The starting design was a nanobody against a HicB family antitoxin, from a type II toxin-antitoxin system of Bacillota.

Target sequence: MKDNYTYPVIFDYSEPPYTQILFPDFGFRRTEAAHDEDPVMMAQEWLALTIGAYEDEGIQLPAPGTDIHLNQDQKLVFINIWMPYHRSKEKVIYTKKTLTIPQWLDILAKESNINFSETLTEALKEKLHIKS

Starting nanobody: QVQLQESGGGLVQPGGSLRLSCTASESIRRIQRMGWYRQISGKERELVARIRTRSDSTDYSDSVKGRFTITRDNTKNTVYLQMNSLKRGDTAVYYCNAYALIRLDFGDIWGQGTQVTVSS

Folding the sequences together gives this model.
Amino acid sequence: MKDNYTYPVIFDYSEPPYTQILFPDFGFRRTEAAHDEDPVMMAQEWLALTIGAYEDEGIQLPAPGTDIHLNQDQKLVFINIWMPYHRSKEKVIYTKKTLTIPQWLDILAKESNINFSETLTEALKEKLHIKS
Amino acid sequence: QVQLQESGGGLVQPGGSLRLSCTASESIRRIQRMGWYRQISGKERELVARIRTRSDSTDYSDSVKGRFTITRDNTKNTVYLQMNSLKRGDTAVYYCNAYALIRLDFGDIWGQGTQVTVSS
Repeated sequence: MKDNYTYPVIFDYSEPPYTQILFPDFGFRRTEAAHDEDPVMMAQEWLALTIGAYEDEGIQLPAPGTDIHLNQDQKLVFINIWMPYHRSKEKVIYTKKTLTIPQWLDILAKESNINFSETLTEALKEKLHIKS
Repeated sequence: QVQLQESGGGLVQPGGSLRLSCTASESIRRIQRMGWYRQISGKERELVARIRTRSDSTDYSDSVKGRFTITRDNTKNTVYLQMNSLKRGDTAVYYCNAYALIRLDFGDIWGQGTQVTVSS
């Protein structure tokens, strides 16, 4: 199981306002990006989901191809996937943090039965402007 | 077993609002996007709104932009369609859709559909 993958991907502009995104090493399966979507991010999303499925099934991923024919309105883009990030979004992985807080606050929080991990997580999401 | 659980349809007057919800079974893995399509009587099923599960990027048909809003609750595999300023032309059967990997191939999974009727 590798952490880094790079695949050639075809961006096809023949059907505006959508960019069609084709994956030669995966049977020319496709996804698309709407006019206000980043085609690179959409390609990364598709590849991450597909790589994850191959990993779950224990199936060897195809090697990146080298002789890719492009039609008019097509461009070749190499897309890198860092799988640890994408795997973490499928299964929540918790990490430990050692922190210090004022003792008076620790005493009050414990008396109120406050969950420190939950409170910290909610505060971080708010600070980062993450809604979920 | 039901793979997509839909709710929220019904009868409403023009200018009114409805909220549809759809929850995907946890047995559906690696959902790329979820959304709503509708079938107006005598027409082909058409996209209404969809949202990508990783980026939360949304796509709306022109006929609903500014009136409908799709949102997602990633903790529950649930999408919501808030339908405001409803018009008689919005009368249709609304189908939840999930586009997901079935083993190694992406495919569509469809809900049973829910009727939305806009009438005075």

All structures and outcomes here were computed, and none was tested in the lab. Residues are numbered sequentially along each chain, without an antibody numbering scheme.

The nanobody met an acidic surface with a row of arginines. In CDR1, Arg29 and Arg30 paired with target Asp56, and Arg30 also with Glu90. In CDR2, Arg50 paired with target Glu32, Arg52 with Glu37 and Glu45, and Arg54 with Glu90. CDR3 laid Leu101, Leu104 and Phe106 against a hydrophobic, mostly helical patch formed by target Trp46, Leu49, Ala53, Tyr54 and Ile59. Each mutant was made from and compared with the baseline, meaning the best design so far.

## Mutant 1: Arg29Tyr/Leu104Ala

Arg29Tyr/Leu104Ala gave a predicted loss. In CDR1, Tyr29 replaced the salt bridge to target Asp56 with a hydrogen bond and leaned on Ala53. In CDR3, Ala104 still touched target Ala53 and Tyr54 but fell short of Ile59, and binder Arg103 lost its salt bridge to Glu57. Thinner hydrophobic packing may have contributed, though the mutations were not separated.

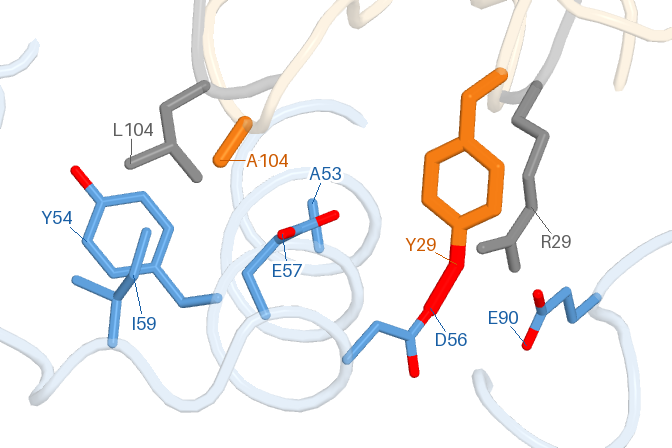
Leu104Ala and Arg29Tyr, with old side chains in gray, new ones in orange, and target residues including Ala53, Tyr54, Asp56 and Ile59 in blue. These views use one predicted model apiece and draw its polar contacts as dashes; the text goes by what most predictions agree on, which may be fewer bonds.

## Mutant 2: Arg52Lys/Arg54Ile

The predicted effect of Arg52Lys/Arg54Ile, both in CDR2, was negative. Lys52 kept only its contact with target Met42, giving up Glu37, Glu45 and the Glu32 backbone. Ile54 stayed against target Glu45 but lost His86 and Glu90. Lysine preserved the charge at position 52, yet apparently could not span several partners as arginine's broad guanidinium group had.

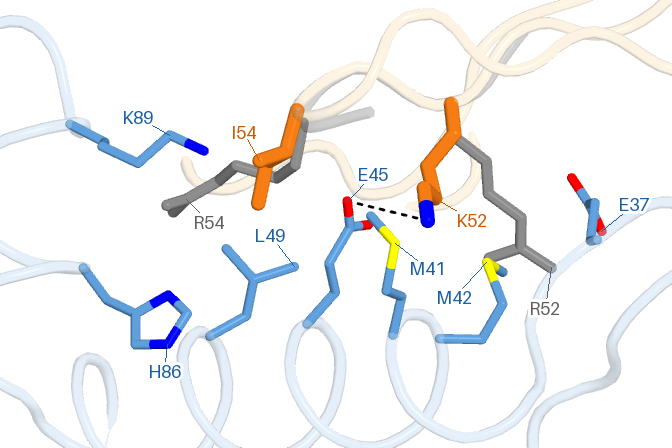
Arg52Lys and Arg54Ile near target Glu37, Met42, Glu45 and His86.

## Mutant 3: Arg54Asn/Phe106Asp

Arg54Asn/Phe106Asp was predicted to diminish binding. Asn54 touched target Glu45 without reaching His86 or Glu90. In CDR3, Asp106 found no stable partner, whereas phenylalanine had covered target Trp46 and Leu49. Binder Arg29 also parted from target Asp56, so both polar and hydrophobic contacts suffered.

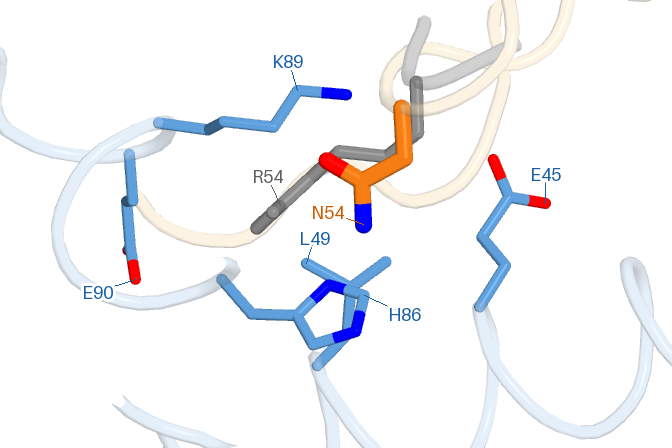
Arg54Asn with target Glu45, His86 and Glu90.

## Mutant 4: Phe106Tyr

Phe106Tyr produced a predicted loss. The ring stayed on target Trp46 and its new hydroxyl bonded to Thr50, but it left Leu49. Binder Leu101 also moved from target Leu49 to Ala53, and the Ser55 backbone gained a hydrogen bond to target Glu45. The added bonds seemingly did not repay the reduced cover on Leu49.

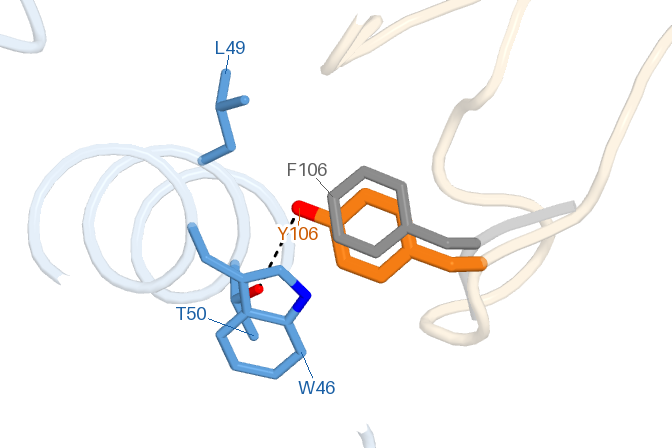
Phe106Tyr beside target Trp46, Leu49 and Thr50.

## Mutant 5: Phe106Ile

For Phe106Ile, the predicted effect was negative. The complex could not be modelled reliably, so there were no new contacts to explain the result. A branched aliphatic side chain may be a poor substitute for a flat ring against target Trp46 and Leu49.

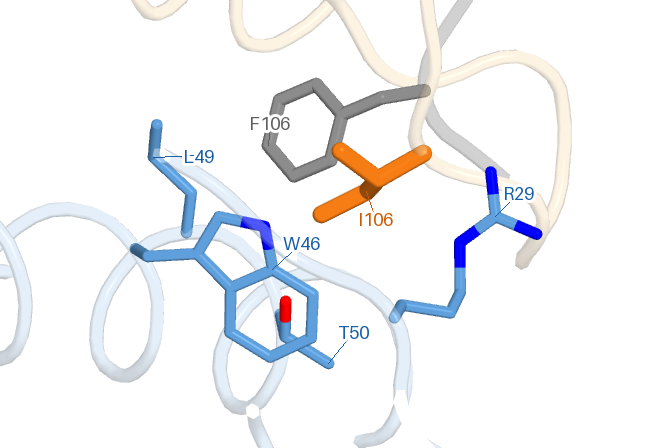
Phe106Ile with target Arg29, Trp46, Leu49 and Thr50.

## Mutant 6: Arg54Tyr/Asp105Asn

Arg54Tyr/Asp105Asn left predicted binding essentially unchanged, and the baseline stood. Tyr54 lost the links to target His86 and Glu90, but lay against Glu45 and Leu49 and bonded through its backbone to Lys89. In CDR3, Asn105 turned a salt bridge with target Arg29 into a hydrogen bond, and the binder's Leu104 backbone also engaged that arginine. The new contacts may have offset the lost charge pairs.

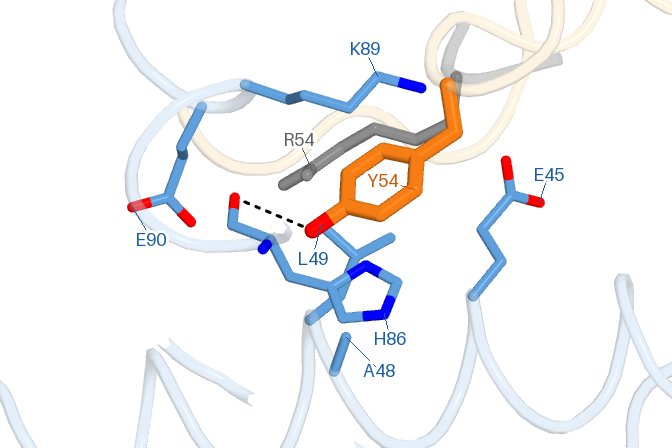
Arg54Tyr among target Glu45, Leu49, His86, Lys89 and Glu90.

## Mutant 7: Ser55Asn/Asp105Glu

Ser55Asn/Asp105Glu came out as a predicted loss. Position 55 in CDR2 only grazed the target, at Met42 and Glu45 before and Lys131 after. Glu105 kept the salt bridge to target Arg29 and added packing there, while binder Ser57 stopped resting against target Glu37. These small changes did not clearly explain the outcome.

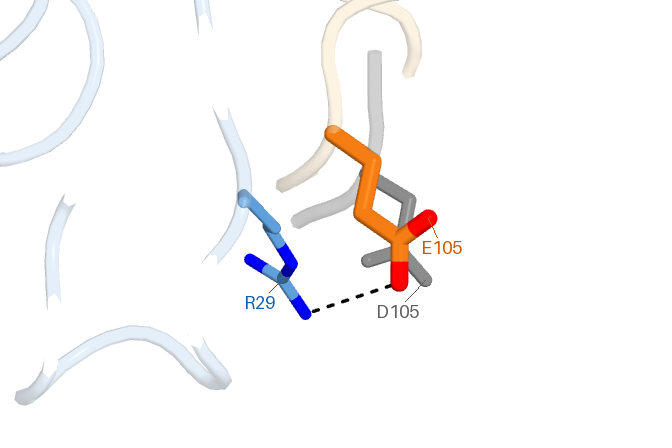
Asp105Glu beside target Arg29.

## Mutant 8: Arg30Asn/Arg52Tyr

Together, Arg30Asn/Arg52Tyr were predicted to diminish binding. Arg30 had stretched across target Leu49, Gly52 and Ala53 to pair with Asp56 and Glu90, and the shorter Asn30 kept only Leu49. Tyr52 touched target Glu37 and Met42 but could form no salt bridges, and binder Ser57 lost its hydrogen bond to Glu37. Removing both charges probably made a poorer match to this acidic surface.

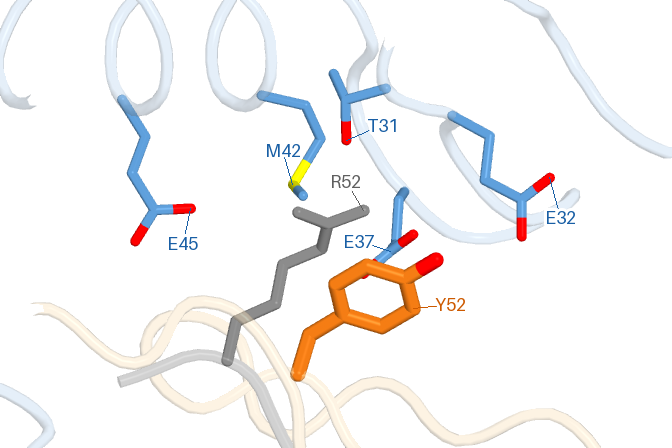
Arg52Tyr near target Glu32, Glu37, Met42 and Glu45.

## Mutant 9: Arg30Leu/Arg50Ile

Arg30Leu/Arg50Ile brought a large predicted loss, and no reliable binding arrangement emerged. Hydrophobic side chains could not reproduce the salt bridges from Arg30 to target Asp56 and Glu90, or from Arg50 to target Glu32. That was a plausible cause, although each mutation's share remained unknown.

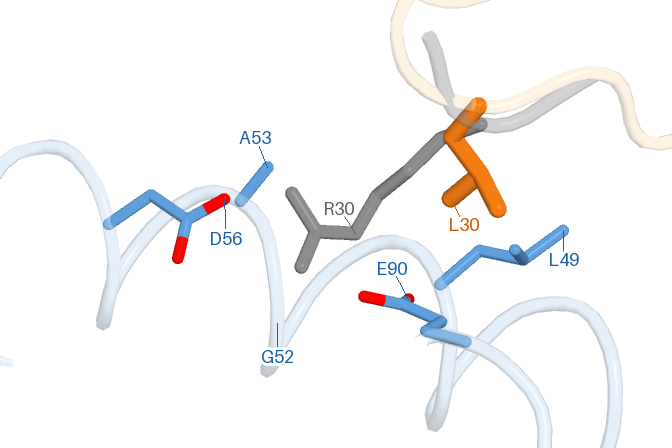
Arg30Leu laid onto the earlier design's pose, with target Leu49, Gly52, Ala53, Asp56 and Glu90.

## Mutant 10: Phe106Asp

On its own, Phe106Asp had a negative predicted effect. Asp106 left target Trp46 and Leu49 for a salt bridge with target Arg29, which also bonded to the binder's Leu104 backbone. With tyrosine and isoleucine falling short too, the position appeared to prefer a fully nonpolar aromatic ring.

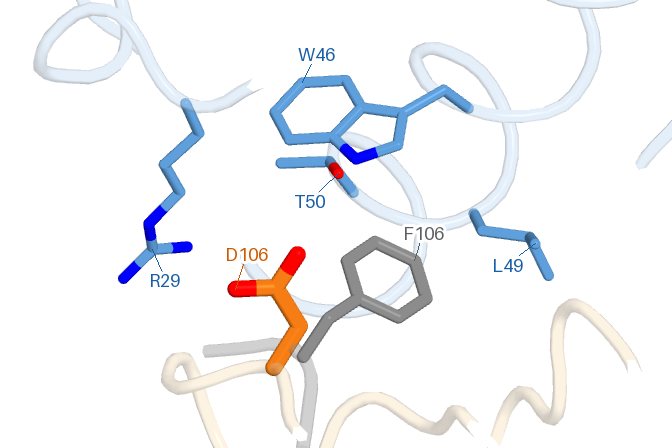
Phe106Asp with target Arg29, Trp46, Leu49 and Thr50.

## Mutant 11: Ser57Ala

Ser57Ala, in CDR2, was predicted to diminish binding. Serine had rested against target Glu37 and hydrogen bonded to it, whereas alanine hardly reached it. Since only a hydroxyl was removed, that small polar contact probably mattered.

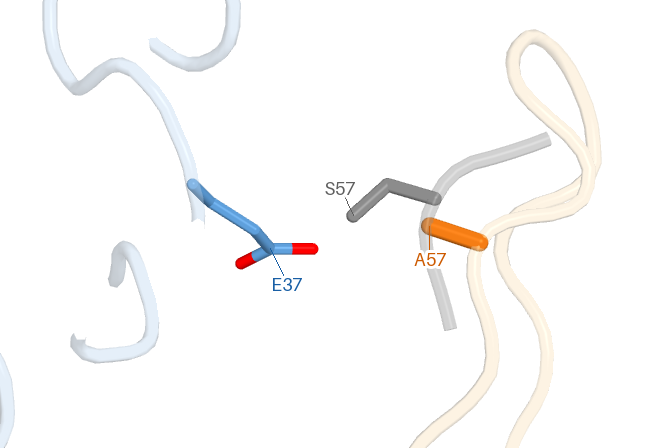
Ser57Ala beside target Glu37.

## Mutant 12: Thr58Arg

The predicted effect of Thr58Arg was neutral, and the mutation was not kept. This CDR2 threonine had only brushed target Asp36, and arginine made no lasting contact. Extra positive charge seemed of little use without a partner.

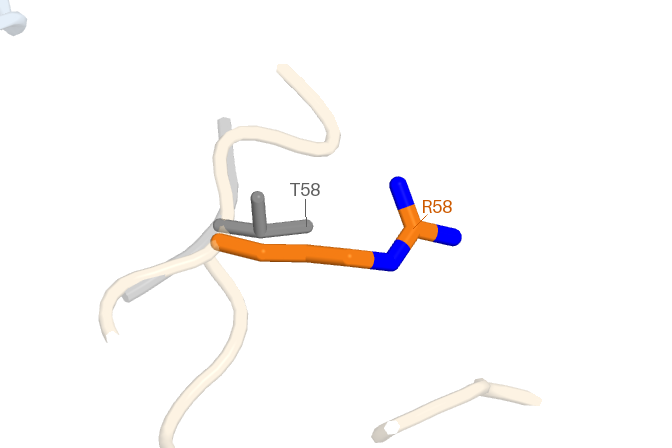
Thr58Arg, with no target residue close enough to draw.

## Mutant 13: Arg52Tyr

Arg52Tyr alone gave a predicted loss. The ring again sat against target Glu37 and Met42, without arginine's salt bridges to Glu37 and Glu45 or its bond to the Glu32 backbone. Binder Ser57 again lost its hydrogen bond, and Arg54 came near the like charge of target Lys89. Packing alone apparently served this acidic site less well.

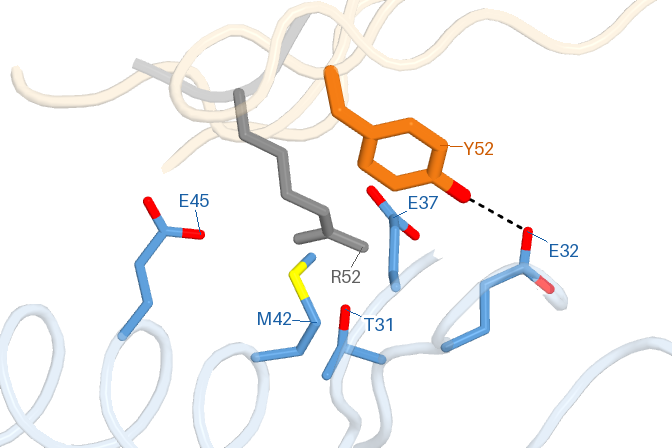
Arg52Tyr among target Thr31, Glu32, Glu37, Met42 and Glu45.

## Mutant 14: Arg33Lys/Asp56Thr

Arg33Lys/Asp56Thr was predicted to boost binding and became the baseline. In CDR1, Arg33 had just skimmed target Thr31, whereas Lys33 bonded to the Glu32 backbone. Binder position 56, in CDR2, had no stable contact before or after. Elsewhere, Arg30 lost its salt bridge to target Glu90, and Arg52 its bonds to target Glu32 and Glu37. The lysine's bond or the removal of a negative charge near an acidic surface could have helped, but neither mutation was tested alone.

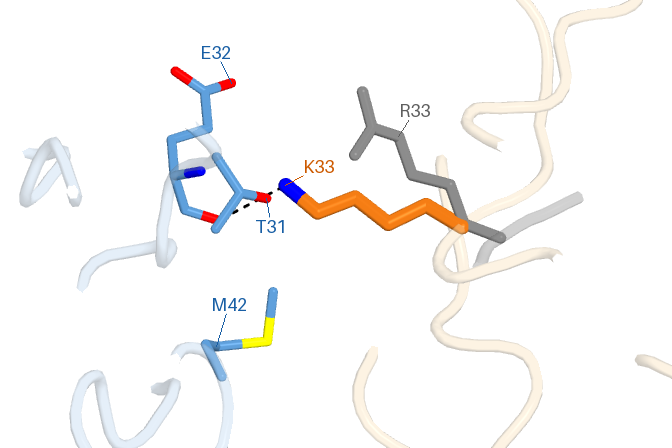
Arg33Lys near target Thr31, Glu32 and Met42.

## Mutant 15: Leu101Tyr

Adding Leu101Tyr in CDR3 yielded a predicted gain, and it was carried forward. Tyr101 kept leucine's contact with target Leu49 and added hydrogen bonds to Thr50 and to the backbone of both residues. The nanobody shifted, so that Arg30 paired with target Glu45 and Glu90 and Lys33 with Glu32, while binder Arg29 and Arg30 released target Asp56. Tyrosine probably suited this site by adding polar bonds without giving up packing, though the shift may also have contributed.

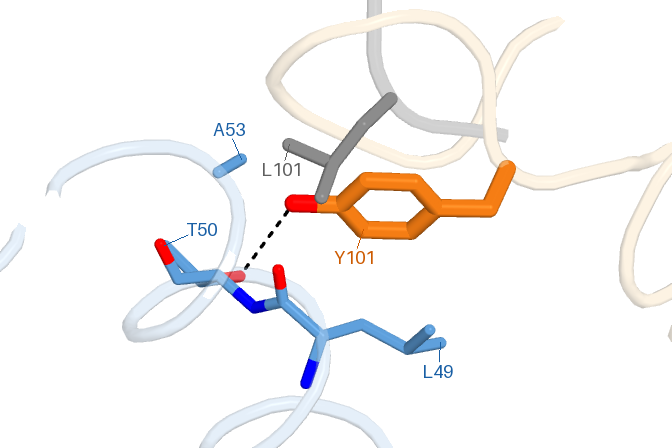
Leu101Tyr beside target Leu49, Thr50 and Ala53.

## Mutant 16: Lys33His/Asp59Leu

Lys33His/Asp59Leu had a negative predicted effect and was dropped. His33 lost the salt bridge to target Glu32, and Leu59 in CDR2 lost aspartate's hydrogen bond and packing with target Tyr18. Binder Arg50 picked up both partners, seemingly without making up the difference.

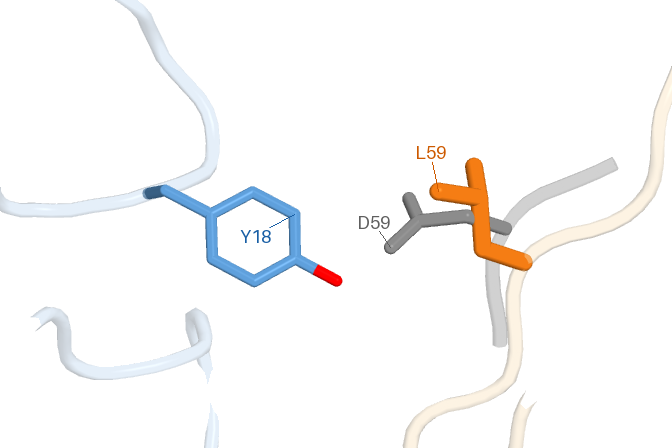
Asp59Leu beside target Tyr18.

## Mutant 17: Arg29Gly/Thr53Ser

With Arg29Gly/Thr53Ser, the predicted effect was positive, and both mutations entered the baseline. Gly29 gave up a salt bridge to target Glu90, and position 53 in CDR2 had no stable contact either way. Binder Arg30 also lost Glu90, and Tyr101 its bond to the target's Leu49 backbone. The contacts did not explain the gain, though smaller residues might have let the loops settle more comfortably.

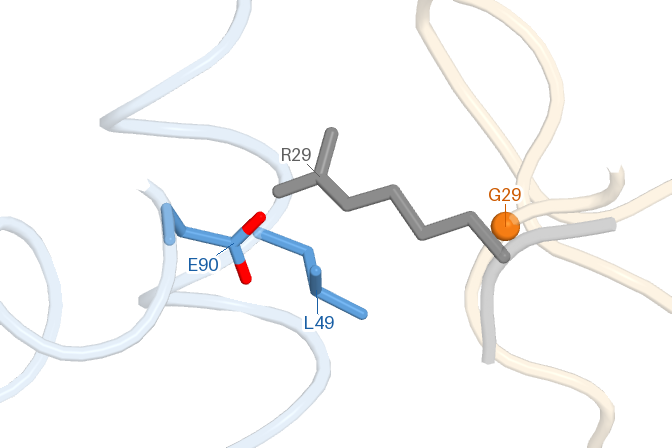
Arg29Gly with target Leu49 and Glu90.

## The resulting design

Mutant 17 was the best overall, carrying Arg29Gly/Arg33Lys/Thr53Ser/Asp56Thr/Leu101Tyr. It showed a large predicted gain over the start, with a confidently modelled interface.

Final nanobody: QVQLQESGGGLVQPGGSLRLSCTASESIGRIQKMGWYRQISGKERELVARIRSRSTSTDYSDSVKGRFTITRDNTKNTVYLQMNSLKRGDTAVYYCNAYAYIRLDFGDIWGQGTQVTVSS

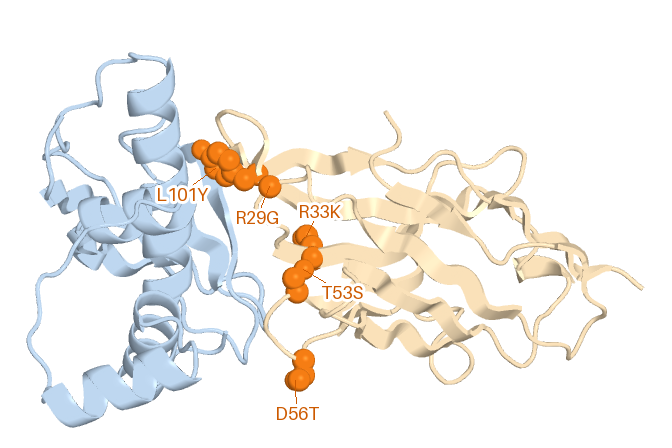
The whole final complex, with the target in pale blue, the binder in pale orange and side chains that differ from the start as orange spheres.

## What the predictions favored

The predictions favored well-placed positive charges against the target's acidic face. In the final model, binder Arg30 and Arg54 paired with target Glu45, Lys33 with Glu32, and Arg52 with Glu32 and Glu37. The case for Arg52 was clearest, while position 54 tolerated tyrosine alongside Asp105Asn. Small hydroxyl-bearing residues at binder positions 55 to 57 bonded to the target loop from His35 to Glu37, and binder Asp59 held target Tyr18.

On the hydrophobic patch, the favored binder set Phe106 against target Trp46 and Leu49, Leu104 against Ala53, Tyr54 and Ile59, and Tyr101 where it could both cover Leu49 and bond to Thr50. The predictions argued against replacing binder Phe106, even conservatively, removing the Ser57 hydroxyl, or trading Arg52 for a neutral ring. Replacing Arg30 also fared poorly, though it was only tried in double mutants. Charge for its own sake was not favored, since arginine at binder position 58 added nothing and the best design did without it at position 29.